# Fitting an antibody to a mixed polar and hydrophobic site on a cyanobacterial ATPase

A surface that interleaves hydrophobic side chains, charges of both signs and exposed loop backbone poses a difficult problem: a binder must cover the nonpolar parts without stranding the polar groups beside them. The target here, an ATPase from Cyanophyceae (possibly one domain of it), presents such a surface to an antibody Fv. All structures and effects on binding described below are computed predictions, not laboratory measurements.

Target sequence: MDVNEVLQFVDRLVFEQTGKHLDDVQKAIVEGTWQRQTYDNIAHECHVNKNYASDVGAELWQLLSQALGEDIKKTNFRSTLERVYIESSCLSRLSKLF

Starting Fv: VH: QVQLVQSGAEVKKPGASVKVSCKASGYFILTSPFHWVRQAPGQGLEYMGWIRPLNGKTNYAQKFQGRVTMTRDTSISTVYMEVRRLRSDDTAVYYCATLGNFLKVWGQGTLVTVSS VL: DIVMTQSPSSLSASVGDRVTITCRASQNINDMLHWYQHEPGKAPKLLIYAADQLEGGVTSRFSGSGSGTDFTLTISTLQPEDFATYYCLQSYSSIPTFGGGTKVDIK

Computed backbone of the complex, before any changes:
């Protein structure tokens, strides 16, 4: 899956949990984490403090963990989403056939 | 557009079990939880619990712990809710709902009548 | 469990009236409060999500406000089709809970 698909998938999960879409800092964290960037790099790119970016990231991982029923953190975000996305796409196609 | 179609009305005796199905069609979202809600005659809406179809994880309201089981069959886009050891006060319309934690899409409801 | 206290439990009003219904949560639920309309014989219908967001396709006569513990649903100009029971739902905790409902009777 490419980064745009990741953003759409994460945005859907967050919206289903909170009724709100990703903001710009959250999008930057999703993109940067997918590309294996550090919070230092992400914070620099979106002109925020590193600690703020880290706090927003922690809240985001907690929301995603609740949405998927799995423990998600920065270090396992990409591998977990790749697995879940494939599973969801597969089951979605079977559902549509019925 | 997601649509939820539930199984038909059931009449049961006290002590029996009932299993209500909820089939999703249209744009299916496996990561969204499916919620179960009931309304007894003359009463308000009562939240029962949820299931995530993707991984089968469940959470039940305390009142229903030990008597309710929620399952899924993703091959037919269906979730189930079973109530065991039925009592007369389990007579209600049972609803499934989904699309997020704000229950945007609802099934038509299933009347379960428990009478001696 | 988070207790949702909804008031009034019932009311009677005329077509054209402004109606307000309140929900109070037993603890802070941020803005994770949703409003439903329920007519006999039909499934509940989502009106407002996340305290103040109007669901698509819902008439703008409905509005929501509040955060924390105190929330309000307002019907600006009551219409005959607004005869129903209204419920709030909190989704802040792992197990959501409904308010007791408010039955709105049209005079």
């Amino acid at each position: 899956m490419d980064v745009n698909e990741v953003l759409q998938f994460v945005d859907r999960l967050v919206f289903e949990q909170t009724g709100k879409h990703l903001d710009d800092v959250q999008k930057a964290i999703v993109e940067g984490t997918w590309q294996r960037q550090t919070y230092d790099n992400i914070a620099h790119e979106c002109h925020v403090n590193k600690n703020y970016a880290s706090d927003v990231g922690a809240e985001l991982w907690q929301l995603l963990s609740q949405a998927l029923g799995e423990d998600i953190k920065k270090t396992n975000f990409r591998s977990t989403l790749e697995r879940v996305y494939i599973e969801s796409s597969c089951l979605s196609r079977l559902s549509k056939l019925f | 557009q997601v649509q939820l179609v539930q199984s038909g009305a059931e009449v049961k005796k006290p002590g029996a079990s009932v299993k209500v199905s909820c089939k999703a069609s249209g744009y299916f979202i496996l990561t969204s939880p499916f919620h179960w809600v009931r309304q007894a005659p003359g009463q308000g809406l009562e939240y029962m619990g949820w299931i995530r179809p993707l991984n089968g994880k469940t959470n039940y309201a305390q009142k229903f712990q030990g008597r309710v089981t929620m399952t899924r069959d993703t091959s037919i886009s269906t979730v189930y809710m079973e109530v065991r050891r039925l009592r007369s006060d389990d007579t209600a319309v049972y609803y499934c709902a989904t699309l997020g934690n704000f229950l945007k899409v609802w099934g038509q409801g299933t009347l379960v009548t428990v009478s001696s | 469990d988070i207790v949702m206290t909804q008031s009034p439990s019932s009311l009677s009003a005329s077509v054209g009236d402004r109606v307000t219904i309140t929900c109070r949560a037993s603890q802070n639920i941020n803005d994770m409060l949703h409003w439903y309309q329920h007519e006999p014989g039909k499934a509940p219908k989502l009106l407002i999500y996340a305290a103040d967001q109007l669901e698509g396709g819902v008439t703008s006569r409905f509005s929501g406000s509040g955060s924390g513990t105190d929330f309000t649903l307002t019907i600006s100009t009551l219409q005959p089709e607004d005869f129903a029971t209204y419920y709030c739902l909190q989704s802040y905790s792992s197990i959501p809970t409904f308010g007791g409902g408010t039955k709105v009777d049209i005079k």

Numbering runs sequentially along each chain and follows no antibody scheme. Antibody residues are marked heavy or light; unmarked residues belong to the target. Each design mutates the best one so far, called the template.

## Heavy F to Y at position 28 and L to Y at 30; light Q to R at 53

Initially, the backbone of heavy F28 hydrogen-bonds to S92, heavy L30 rests against S88 and L91, and light Q53 has no stable partner. Set against the template, this design is predicted to bind about equally, and it is not kept. Heavy Y28 only grazes S92 and S95, heavy Y30 meets L91, and light R53 bonds to the G19 backbone. Gains and losses may cancel.

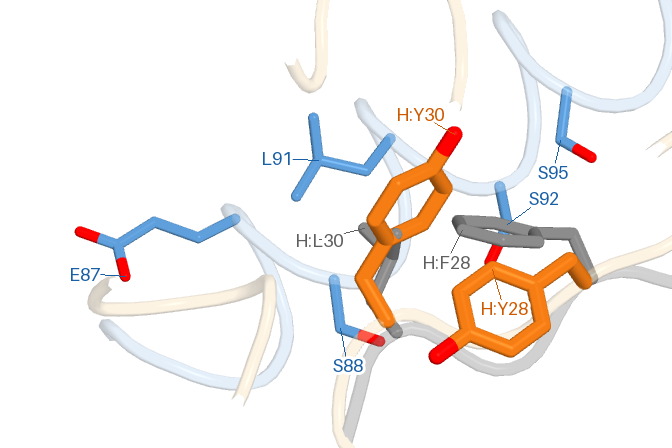
Heavy L to Y at 30 and F to Y at 28 near S88, L91 and S92, with old side chains gray, new ones orange and target residues blue. Throughout, dashed lines are the polar contacts of just the one model drawn; the text counts only contacts that most of the models share.

## Heavy R to P at position 52 and L to F at 54; light D to G at 31

Heavy R52 hydrogen-bonds to the backbone of Q66 and A67, heavy L54 touches V84, and light D31 forms a salt bridge with K20. With these mutations, predicted binding appears diminished. The antibody shifts, and although heavy F54 reaches E87, the backbone bonds and salt bridge disappear. Added nonpolar contact probably cannot repay those losses.

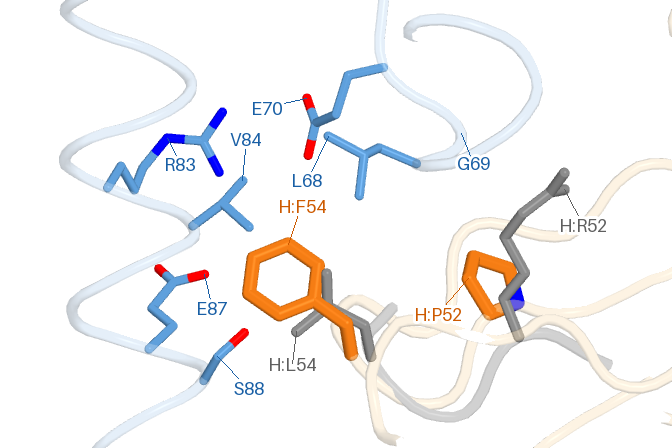
Heavy L to F at 54 and R to P at 52 beside L68, V84 and E87.

## Heavy Y to F at position 27; light Y to S at 49

Heavy Y27 brushes R12 and K96, while light Y49 lies against F15 and G19. Checked in silico, the pair looks like a large downgrade. No reliable binding arrangement emerges, so contacts cannot explain it, although losing the light-chain ring is the greater chemical change.

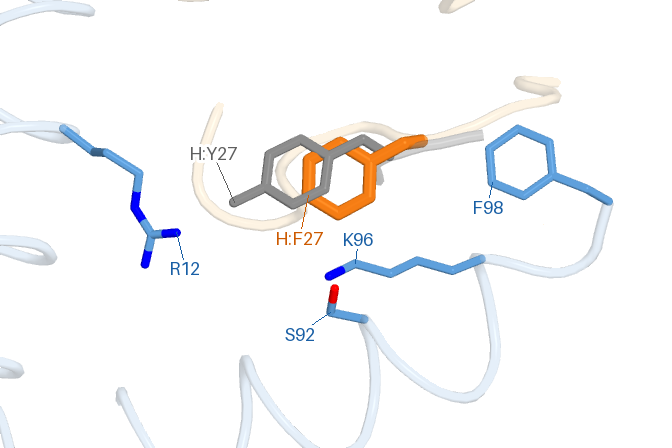
Heavy Y to F at 27 with R12 and K96.

## Heavy F to Y at position 28, L to Y at 30, R to L at 52 and L to R at 54

The outgoing residues contact S92, the S88/L91 patch, the Q66/A67 backbone and V84, respectively. In the model, this design seems to bind far more strongly than the template, and replaces it. Heavy R54 retains V84, bonds to the L68 backbone and forms salt bridges with E70 and E87, despite the nearby positive R83. Heavy Y30 hydrogen-bonds to E87 while covering S88 and L91; heavy Y28 meets L91, and heavy L52 meets L68.

Both tyrosines appeared earlier without net benefit, which points to the mutations at heavy 52 and 54, or to cooperation among the four. Arginine plausibly suits heavy 54 because its aliphatic stem covers hydrophobic surface while its charged tip reaches the acids.

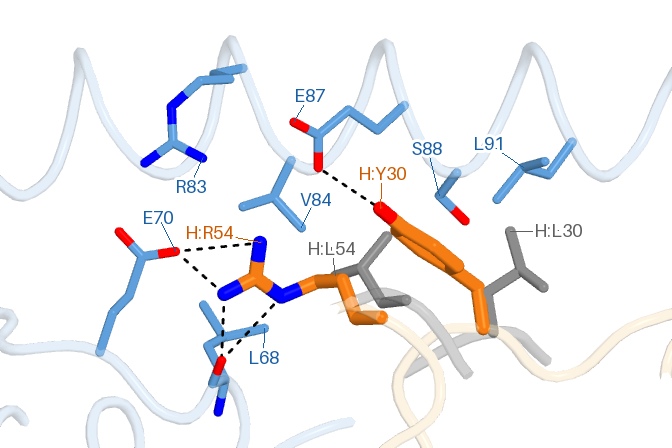
Heavy L to R at 54 and L to Y at 30 among E70, V84, E87 and L91.

## Heavy N to D at position 101; light Y to F at 49

Heavy N101 pairs backbone to backbone with E16 and hydrogen-bonds to Q17; light Y49 covers F15 and G19. Predicted affinity relative to the template is far lower. The complex is too uncertain to interpret, though a new acid near E16 or the missing tyrosine hydroxyl could be responsible.

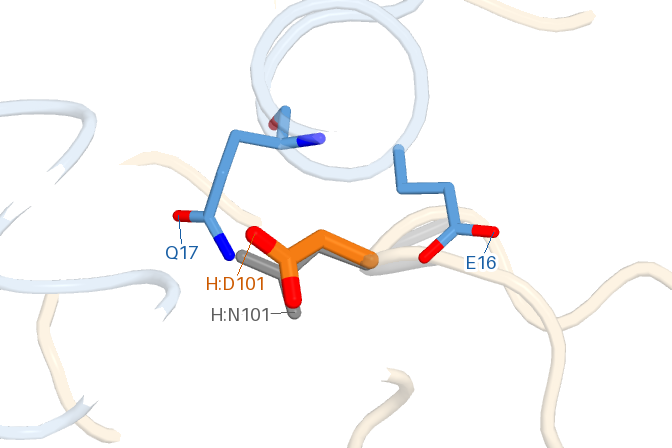
Heavy N to D at 101, superimposed on the template's pose, with E16 and Q17.

## Heavy P to K at position 33 and P to F at 53; light Q to R at 53

None of the three original residues consistently touches the target. Compared with the template, the design is predicted to bind tighter, and all three mutations are carried forward. Light R53 lies along K20 and heavy N101 gains a bond to the Q17 backbone, although heavy S32 loses its bond to E16. Neither new heavy residue makes a stable contact. Replacing the prolines may let the loops settle differently, but the contacts leave the cause open.

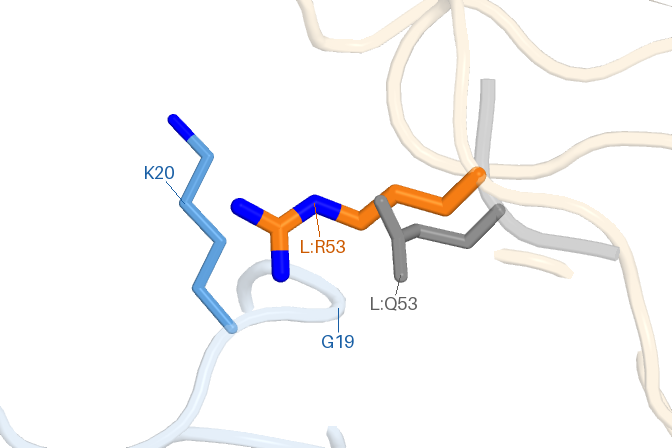
Light Q to R at 53 beside G19 and K20.

## Heavy L to V at position 52, R to L at 54 and F to H at 102; light R to Y at 53

Heavy L52 skims Q66 through G69, heavy R54 bridges E70 and E87, heavy F102 covers F15, E16 and G19, and light R53 touches K20. In the presence of these mutations, modelled binding appears reduced. Heavy V52 meets L68, but heavy L54 cannot form salt bridges, heavy H102 retains only F15, and light Y53 disengages. Heavy Y30 also loses E87, so unpaired acids are one likely cost.

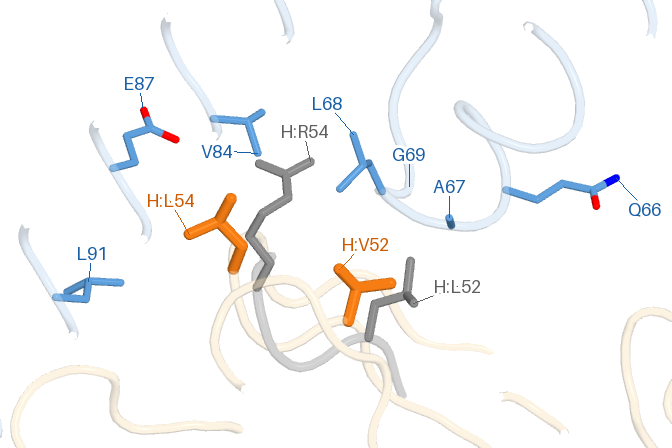
Heavy R to L at 54 and L to V at 52 near L68, V84 and E87.

## Heavy Y to F at position 30 and R to L at 54

Both original residues engage E87, and heavy R54 also pairs with E70. Evaluated computationally, the design looks like a downgrade. Heavy F30 lies against L91, S92 and S95, while heavy L54 keeps only V84. Hydrophobic contact apparently does not replace the polar bonds to these acids.

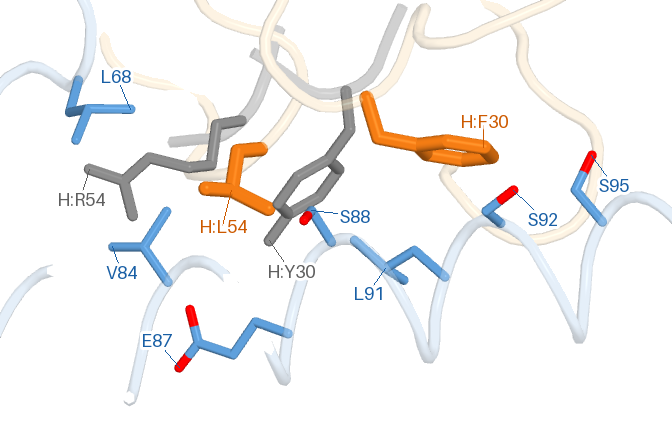
Heavy Y to F at 30 and R to L at 54 with V84, E87 and L91.

## Heavy Y to F at position 28, R to I at 54 and L to D at 99

In this template heavy Y28 has no persistent contact, heavy R54 holds its salt bridges, and heavy L99 grazes E16. The design seems, by prediction, to bind less strongly than the template. Heavy F28 reaches R12 and heavy I54 covers L68 and V84, but the bridges vanish and heavy D99 puts negative charge beside E16. Both electrostatic changes probably hurt.

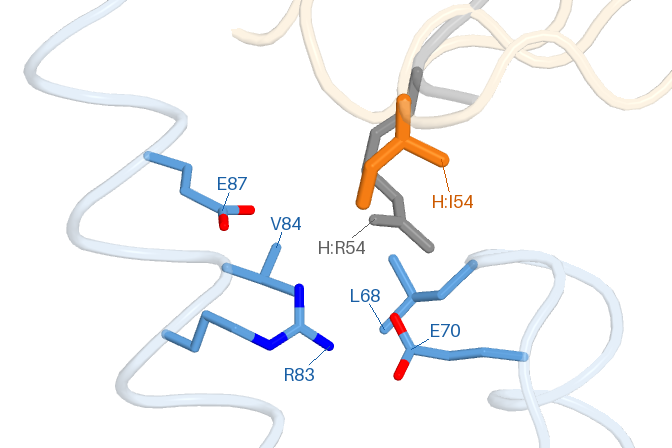
Heavy R to I at 54 among L68, E70, V84 and E87.

## Heavy L to G at position 99; light P to S at 96

Heavy L99 scarcely reaches E16, and light P96 has no stable target contact. Computed affinity relative to the template is higher, making this design the new template. Neither replacement engages the target, so direct contacts do not explain the gain. Greater loop freedom may help the surrounding residues fit.

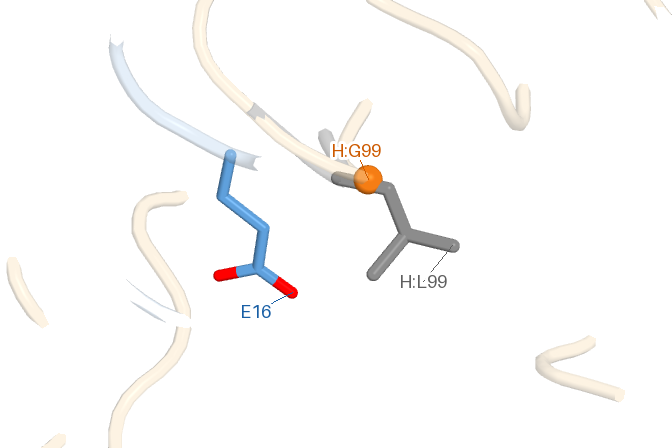
Heavy L to G at 99 near E16.

## Heavy G to P at position 26 and Y to K at 28; light D to N at 31

Heavy G26 lacks a stable partner, heavy Y28 now nestles among R12, K96, L97 and F98, and light D31 pairs with K20. Against the template, the design is expected to bind far more weakly. Heavy P26 adds no contact, heavy K28 merely brushes R12, and light N31 loses the salt bridge. Adding positive charge and removing negative charge near basic target residues is probably unfavorable.

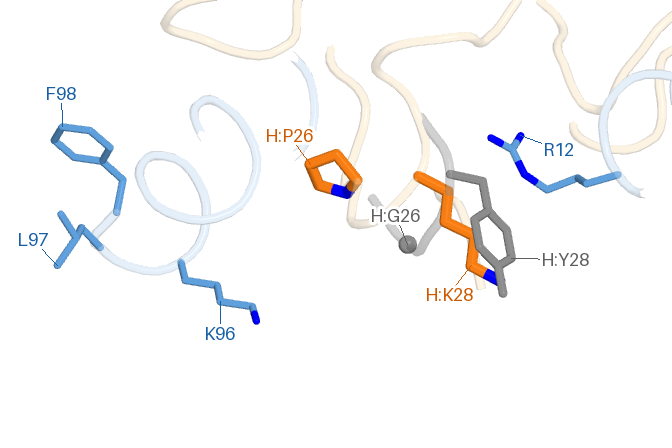
Heavy Y to K at 28 and G to P at 26 with R12, K96, L97 and F98.

## Heavy T to S at position 31 and F to L at 102; light D to K at 31 and Y to D at 49

Heavy T31 touches F9 and bonds to R12, heavy F102 and light Y49 share F15 and G19, and light D31 pairs with K20. With these mutations, predicted binding appears greatly diminished. The model finds no dependable placement. Lost aromatic cover and repulsion from K20 are plausible causes, but cannot be separated.

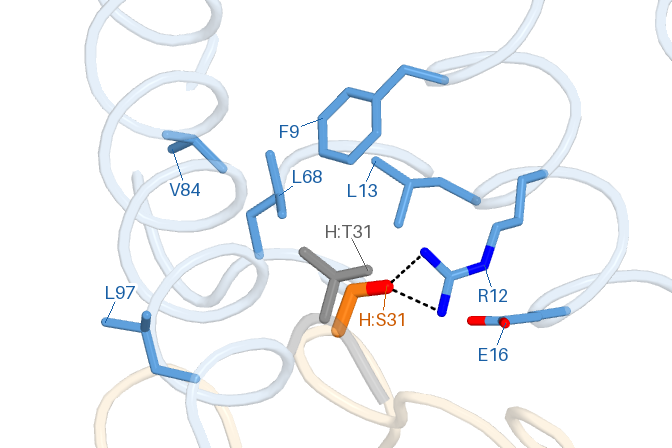
Heavy T to S at 31 near F9, R12 and L13.

## Heavy Y to K at position 28 and K to R at 57

Heavy Y28 contacts R12 and K96 through F98, while heavy K57 rests on G69. Examined in silico, the pair looks like a step down. Heavy R57 adds a bond to the G69 backbone, but heavy K28 retains only R12. Lysine again seems a poor substitute for a ring among basic and hydrophobic neighbors.

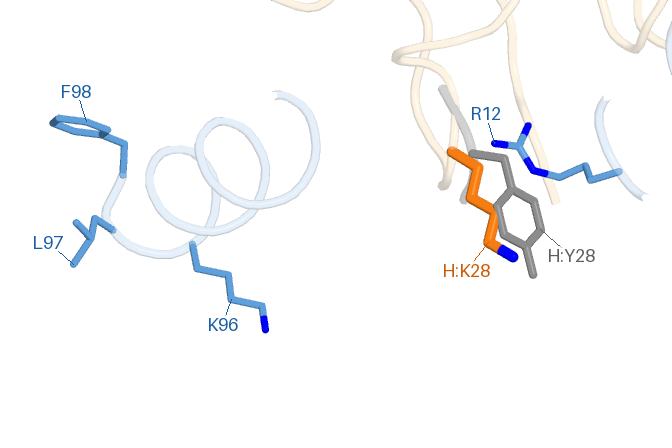
Heavy Y to K at 28 beside R12, K96, L97 and F98.

## Heavy Y to H at position 30 and N to L at 101; light Y to Q at 49

Heavy Y30 bonds to E87, heavy N101 bonds to E16 and Q17, and light Y49 covers F15 and G19. It seems that the modelled design binds far less strongly than the template. Heavy H30 preserves the tyrosine's contacts, whereas heavy L101 loses the Q17 bond and light Q49 hardly reaches its patch. These last two are therefore the likelier causes.

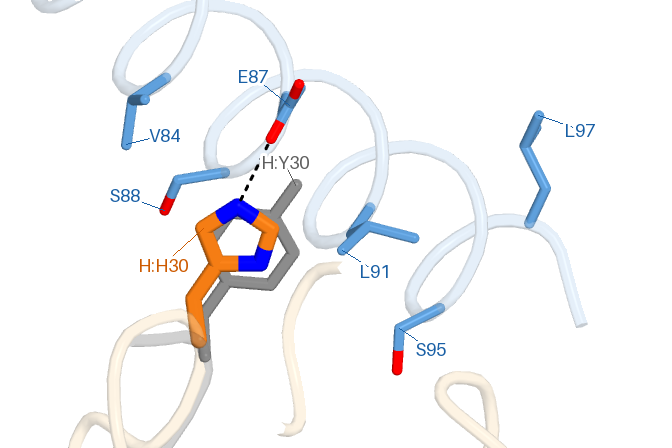
Heavy Y to H at 30 with E87, S88 and L91.

## Heavy L to W at position 52; light Y to T at 49

Heavy L52 lightly touches Q66 through G69, and light Y49 sits on F15 and G19. Predicted affinity is far lower than the template's. Heavy W52 takes over the G69 contact from heavy K57, heavy N55 loses its bond to L68, and light T49 only grazes G19. Crowding may contribute, but the recurring loss of light Y49 is the stronger suspect.

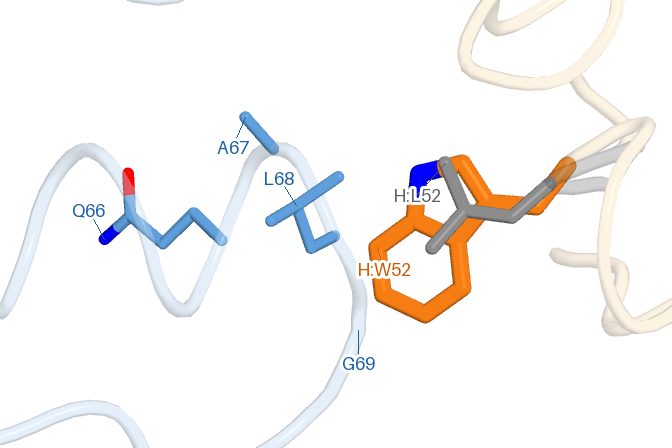
Heavy L to W at 52 alongside Q66, A67, L68 and G69.

## The resulting antibody and the target's preferences

The best design is the template formed by heavy L to G at position 99 and light P to S at position 96. It inherits heavy Y28, Y30, K33, L52, F53 and R54, along with light R53. Its interface is confidently modelled, and it is predicted to bind far better than the starting Fv.

Final Fv: VH: QVQLVQSGAEVKKPGASVKVSCKASGYYIYTSKFHWVRQAPGQGLEYMGWILFRNGKTNYAQKFQGRVTMTRDTSISTVYMEVRRLRSDDTAVYYCATGGNFLKVWGQGTLVTVSS VL: DIVMTQSPSSLSASVGDRVTITCRASQNINDMLHWYQHEPGKAPKLLIYAADRLEGGVTSRFSGSGSGTDFTLTISTLQPEDFATYYCLQSYSSISTFGGGTKVDIK

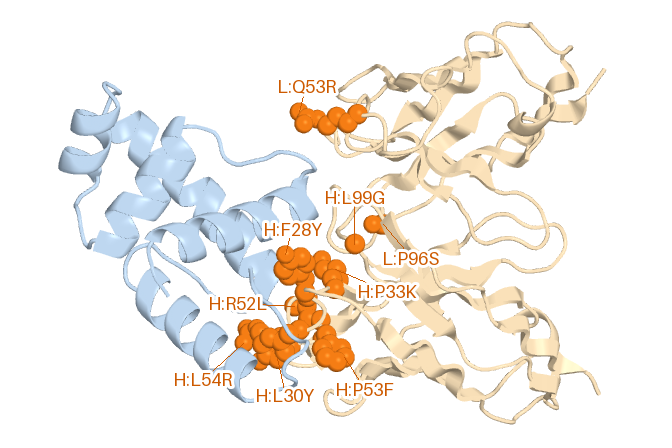
The final complex, with the target pale blue, the antibody pale orange and side chains that differ from the start as orange spheres.

Because no mutation is tested alone, individual preferences remain inferences. Around E70 and E87, the predictions favor side chains that combine nonpolar surface with a polar tip: arginine at heavy 54 and a hydrogen-bonding ring at heavy 30. They favor aromatic cover for F15 and G19, from light Y49 and heavy F102, and a ring at heavy 28 near R12 and the target's last residues. Light D31 supplies an acid for K20, and heavy N101 a neutral hydrogen-bonding partner for Q17. Loop positions without direct contact also merit exploration.

The predictions disfavor purely hydrophobic residues at heavy 54, lysine at heavy 28, new acids near E16 and removal of the acid at light 31. Every design that replaces light Y49, even with phenylalanine, is predicted to bind far more weakly.